# Fitting a minibinder to a helical bacterial protein

A surface that mixes hydrocarbon with charge poses a double problem: a binder must cover the apolar groups without stranding the polar ones away from water. The site on this HTH cro/C1-type domain-containing protein from Deferribacterales was such a surface, with leucines and aromatic rings among glutamates, lysines and arginine.

Target sequence: MDEYQDFLKRVSDNVKRMRLERGKTTEEIAFEALGHSSTAFVNQAENLKNGKHFNLKHLYLLAKYYECSIEVFLSDTDI

Starting 68-residue minibinder: MSEQEEALEELIRALLRHLPPDKRRQAEEAIRGRSPEEAARKLIEVFGGEPLPKEAQSILAMLAFEFA

Structure prediction before any mutation:
């Protein structure tokens, strides 16, 4: 399970990085990309709080929103 | 097709793009005619535990954790 938690953290860091690079708020992502009305989920998933994480459907929607490949969220940010 | 299936297809396409040519051809044959979910499960079975390029390994991990 250590491998899974490391993977989830990599994904959450990539999503957060992309959001900040694109100048988006968690509210904009929740409302415009994910169709959720709650910014709490986005904040929790980006920080792996309360057992929340981005699943495959979320990453697909984010990739469509940012017009990028879904794999950018899966990349290794550490060398 | 559902958003889940579209996401799986996109991940599978990206995985194949990062495979060496011989493994890519093997993967294409293994998934031919399968649904996106069955294809993902097949790729996990075939390539699980193999040394793959870092990008391919990350994508395979996403698939494996989604279907674990």

The binder met the target through its own helices 1 and 4. All structures and binding outcomes here came from computation, not measurement. Each mutant was built on the best design so far and compared with it; mutations always refer to the binder.

## 1. L11V

Binder L11, in helix 1, lay against target L56 and I70. L11V was predicted to weaken binding. Valine kept only target L56, and binder L8, S58 and A61 also lost packing, suggesting that the shorter side chain underfilled this apolar patch.

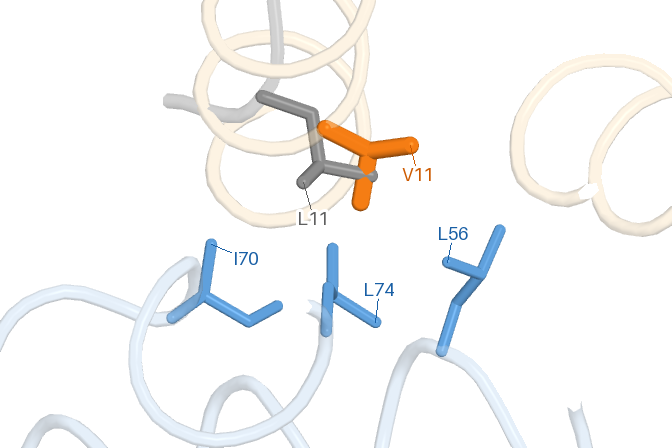
L11V beside target L56, I70 and L74, with the old side chain gray, the new orange and the target's residues blue. Only one of the repeated predictions is pictured each time, with dashes for its possible hydrogen bonds; the text counts only contacts that most of the models share.

## 2. A14K/E66V

Binder A14, in helix 1, touched target E71, while E66, in helix 4, touched target L56. A14K/E66V made predicted binding much weaker. No reliable complex emerged, so neither mutation could be singled out.

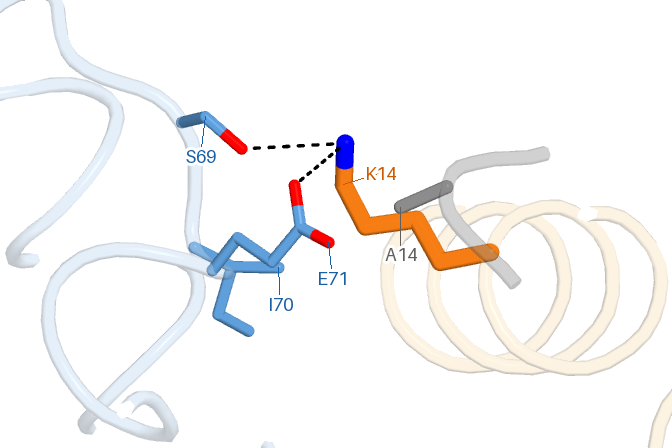
A14K with target S69, I70 and E71.

## 3. E6R/E66R

This mutant reversed the charges of E6, hydrogen-bonded from helix 1 to target Y60, and E66, beside target L56. The expectation from modelling was that it greatly weakened binding. The arginines could not be placed with confidence; the large shift in charge was a possible cause.

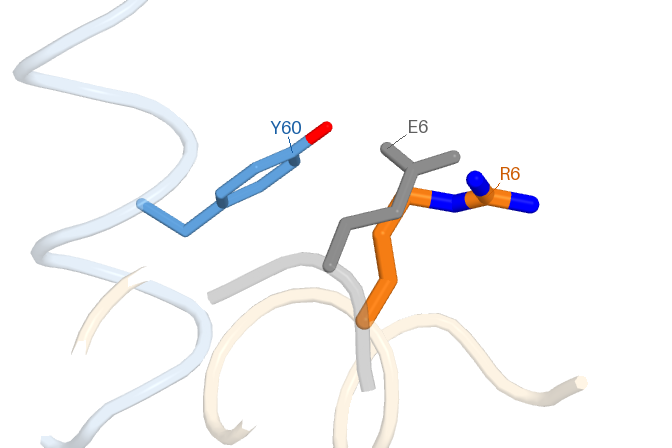
E6R with target Y60.

## 4. E6L/S58N

Binder E6 both bonded to and rested on target Y60; S58, in helix 4, touched target L74 and hydrogen-bonded to its backbone. With E6L/S58N, interaction was predicted to be favoured, and both mutations were carried forward. Leucine still lay on target Y60, while asparagine kept serine's contacts and added a hydrogen bond to target R10. Hydrocarbon suits an aromatic ring, and an amide can bridge polar partners, so either mutation might have helped.

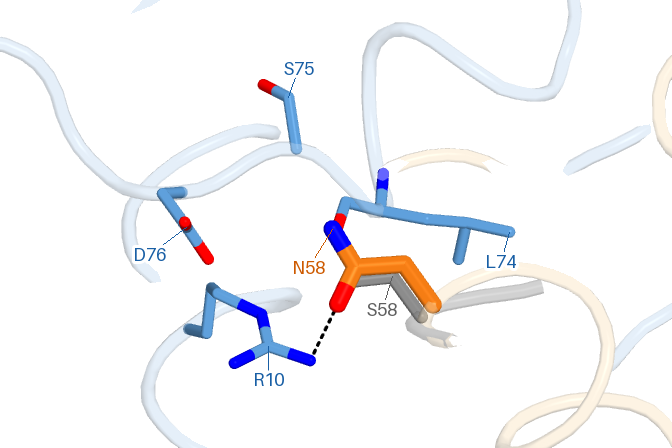
S58N among target R10, L74, S75 and D76.

## 5. E66R

Binder E66, against target L56, was now mutated alone. Versus the best design so far, E66R was predicted to be much the weaker binder. Arginine still touched target L56, and the rearrangements elsewhere, including binder N58 losing its packing on target L74, explained little. Positive charge may have been unwelcome here.

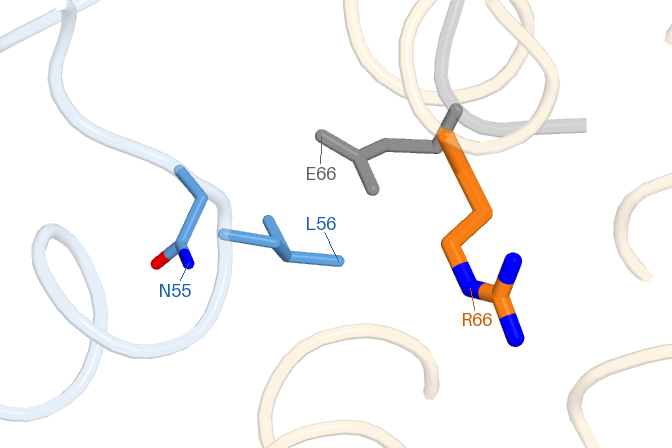
E66R beside target N55 and L56.

## 6. I59F/M62Q

In helix 4, I59 touched target E71, and M62 nestled among target F7, L56, L59 and L74. I59F/M62Q was computed to weaken binding severely, leaving no dependable bound structure. Burying an amide in methionine's oily surroundings was plausibly costly, although phenylalanine's bulk could also have interfered.

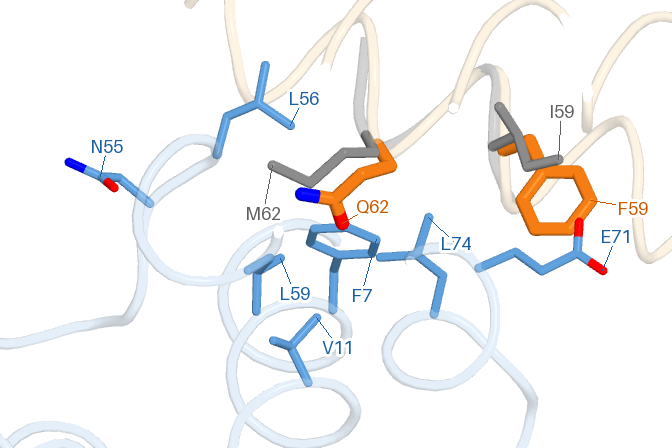
I59F/M62Q laid onto the earlier design's pose, with target F7, V11, N55, L56, L59, E71 and L74.

## 7. A14E

Binder A14 now only grazed target E71. A14E made modelled binding weaker. The new carboxylate sat close to that of target E71, so repulsion was the likely reason.

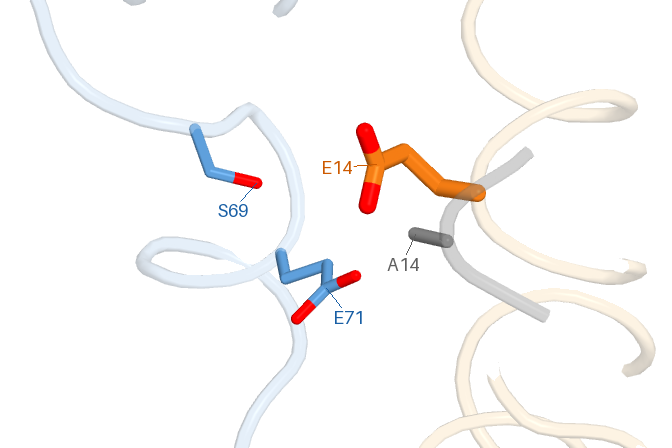
A14E near target S69 and E71.

## 8. E55Q

Binder E55, in helix 4, had no lasting contact with the target. The prediction was that E55Q strengthened binding, and it was retained. Glutamine hydrogen-bonded to the backbone of target E71 and touched target S75. Unlike a carboxylate, its amide could donate a hydrogen bond, and shedding negative charge near acidic residues probably helped too.

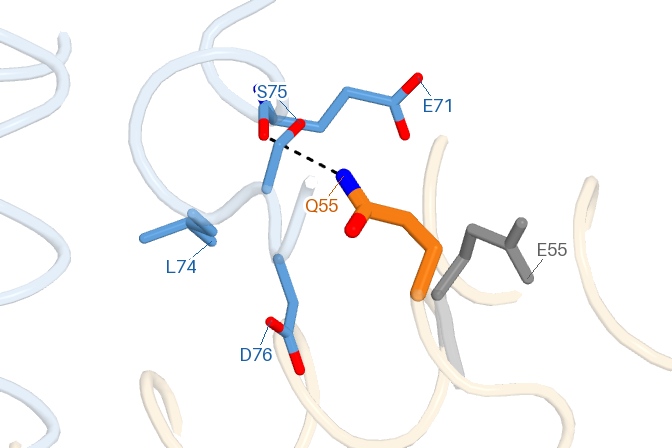
E55Q with target E71, L74, S75 and D76.

## 9. E3Q

Binder E3, early in helix 1, rested against target K57 and Y60. With E3Q, the computed interaction was essentially unaffected, and glutamate stayed. Glutamine touched only target Y60, implying that neither the charge nor the lysine contact was essential.

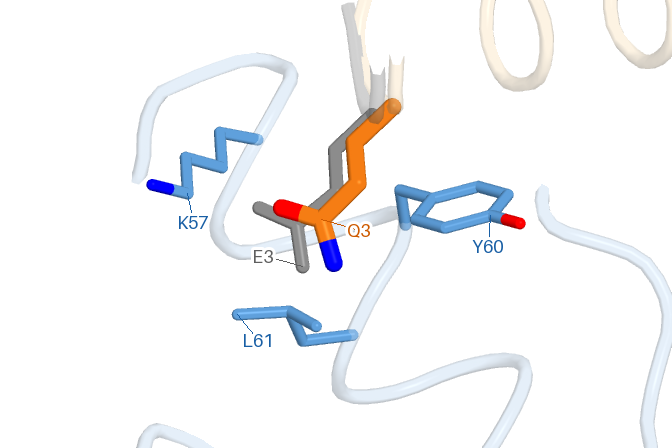
E3Q near target K57, Y60 and L61.

## 10. L6M/A7T

Binder L6 lay on target Y60, and its neighbour A7 on target L56 and Y60. Against the best design so far, L6M/A7T was expected to bind far more weakly. Its placement was uncertain. Threonine's branch may have crowded the interface, but its effect was not separated from methionine's.

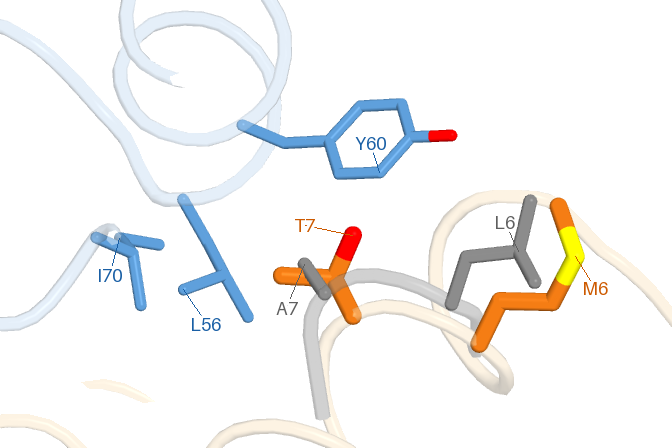
L6M/A7T with target L56, Y60 and I70.

## 11. F65E

Binder F65, late in helix 4, met the rings of target Y4 and F7. F65E was predicted to strengthen binding and joined the design. Glutamate stayed against target Y4 and hydrogen-bonded to both it and target H53, while contacts shifted around binder Q55 and N58. Tyrosine and histidine carry polar groups, which a carboxylate apparently served better than a phenyl ring.

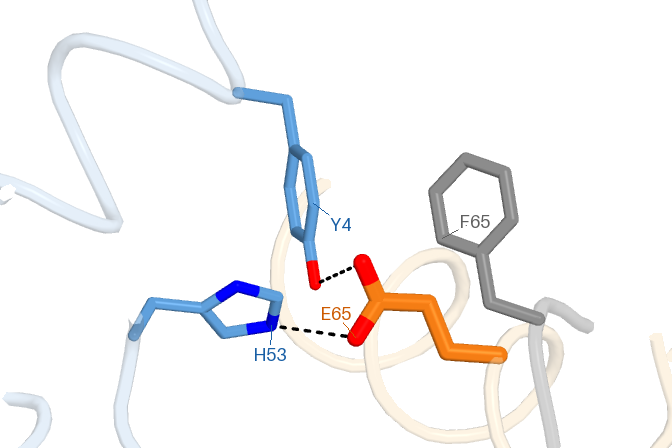
F65E with target Y4 and H53, the old binder laid onto the new pose.

## 12. A7F

The methyl group of binder A7 faced target L56 and Y60. A7F made computed binding far weaker. Phenylalanine additionally reached target L59, A63 and I70, but binder L6, L8 and E10 lost packing. The ring probably gained its contacts by displacing the surrounding helix.

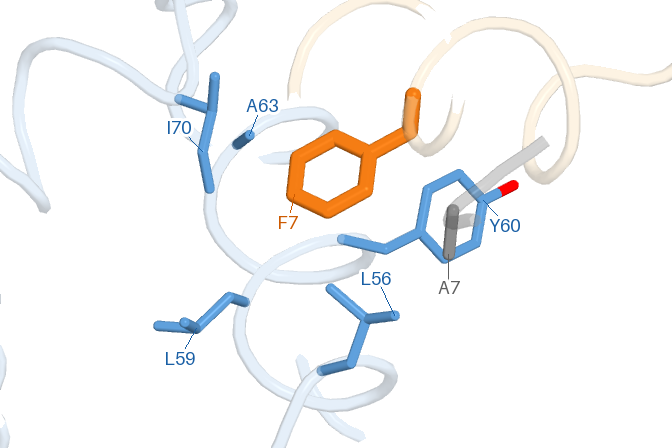
A7F among target L56, L59, Y60, A63 and I70.

## 13. R17Q

Binder R17, in helix 1, formed a salt bridge with target E71. Modelling suggested that R17Q left binding about unchanged, and it was not kept. Glutamine found no stable partner, so the bridge had perhaps contributed little, as is common for ion pairs exposed to water.

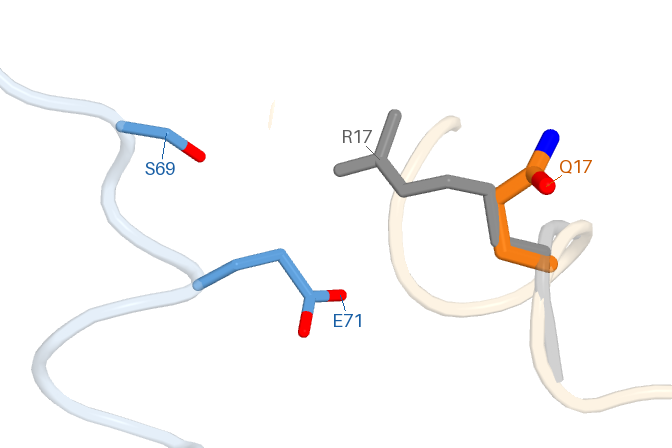
R17Q near target S69 and E71.

## 14. M62Q/E65D

Binder M62 contacted target F7, L59 and L74; E65 hydrogen-bonded to target Y4 and H53. With M62Q/E65D, interaction was predicted to be strongly disfavoured. Those contacts survived, although aspartate leaned on target H53 instead of Y4. A buried amide at 62, a shorter reach at 65, or both could have been responsible.

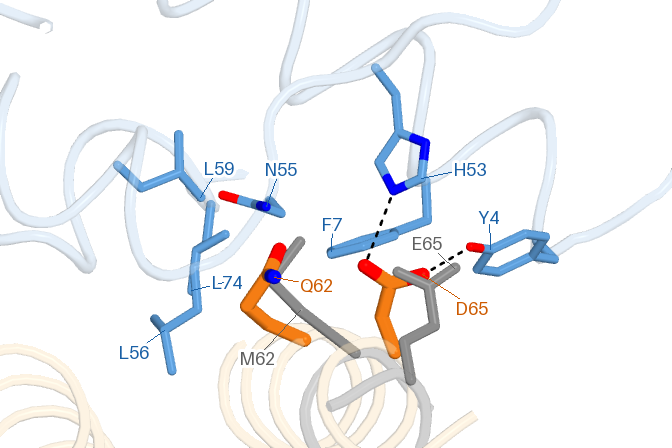
M62Q/E65D with target Y4, F7, H53, N55, L56, L59 and L74.

## 15. A7V

This mutation added a branch to binder A7, beside target L56 and Y60. Versus the best design so far, A7V was computed to be much the weaker binder. Valine kept the same partners, but binder L8, E10 and L11 lost packing. Even modest extra bulk seemed to unseat helix 1.

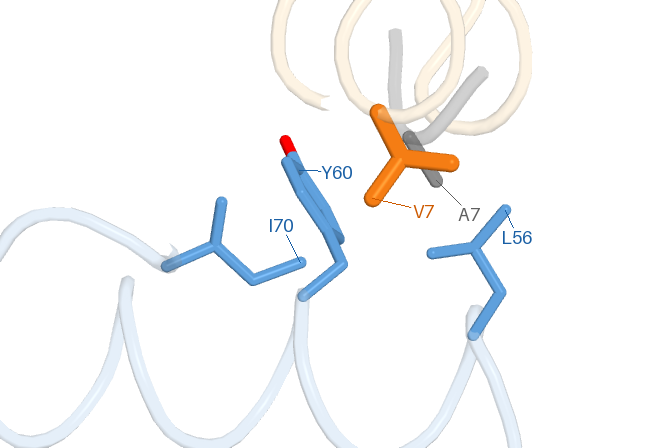
A7V beside target L56, Y60 and I70.

## 16. L11F/K54Y

Binder L11 touched target L56 and I70, and K54, in helix 4, touched target E3. L11F/K54Y was predicted to leave binding much as it was, and was not adopted. Phenylalanine also reached target L59 and L74; tyrosine added target F7 and a hydrogen bond to target R10. Packing lost at binder L8 and E10 may have offset these gains.

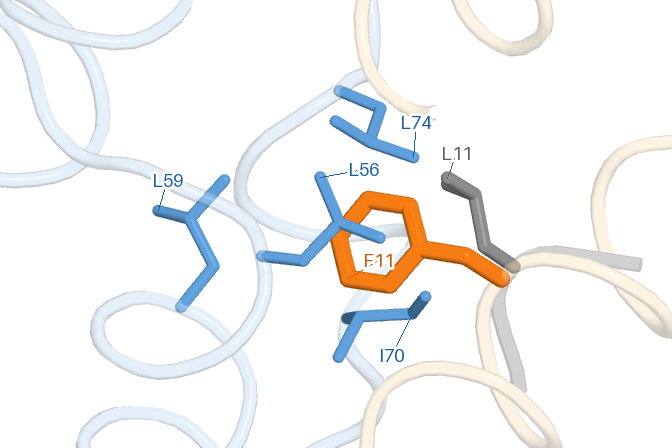
L11F among target L56, L59, I70 and L74.

## 17. L11K/Q55F

Binder L11 lay against target L56 and I70, while Q55 now hydrogen-bonded to target R10 and the backbone of target L74. L11K/Q55F made predicted binding much weaker, with no trustworthy complex to inspect. Placing a charge in an apolar patch and removing a bonding amide were both plausible causes.

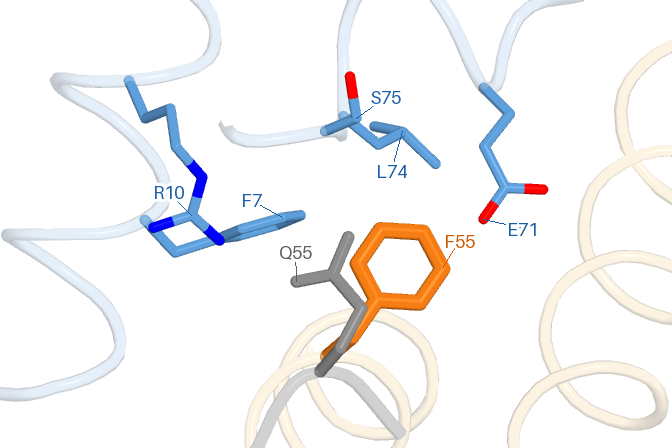
Q55F laid onto the earlier design's pose, with target F7, R10, E71, L74 and S75.

## The final design and the target's preferences

The best design overall was mutant 11, carrying E6L/E55Q/S58N/F65E, and it was predicted to bind far better than the start.

Final sequence: MSEQELALEELIRALLRHLPPDKRRQAEEAIRGRSPEEAARKLIEVFGGEPLPKQAQNILAMLAEEFA

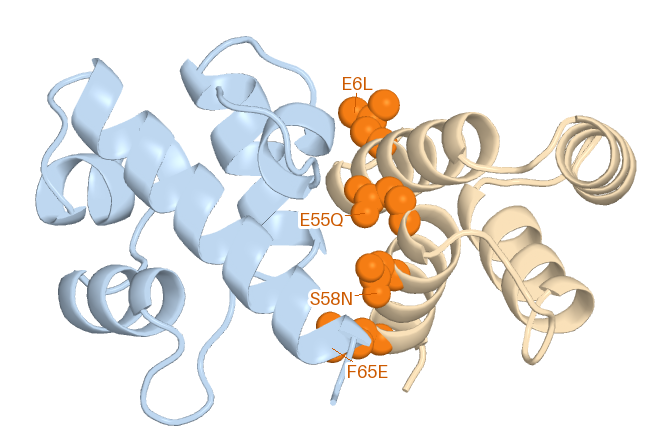
The final complex, with the target pale blue, the binder pale orange and side chains that differ from the start as orange spheres.

The predictions favoured an apolar centre that fitted without crowding. On binder helix 1, this meant alanine at 7 against target L56 and Y60, and a large hydrophobe at 11 against target L56 and I70: leucine served, and phenylalanine was tolerated alongside K54Y. On helix 4, M62 covered target F7, L59 and L74, although it was never mutated alone.

Around that centre, they favoured hydrogen-bonding side chains: glutamine at 55 for target R10 and nearby backbone, and glutamate at 65 for target Y4 and H53. Leucine at 6 and asparagine at 58 were favoured as a pair, while the charges at 3 and 17 mattered little.

They disfavoured enlarging binder position 7, shortening 11, placing an acid at 14 beside target E71, and putting arginine at 66. Paired mutations also cautioned, less conclusively, against polar side chains at 11 and 62.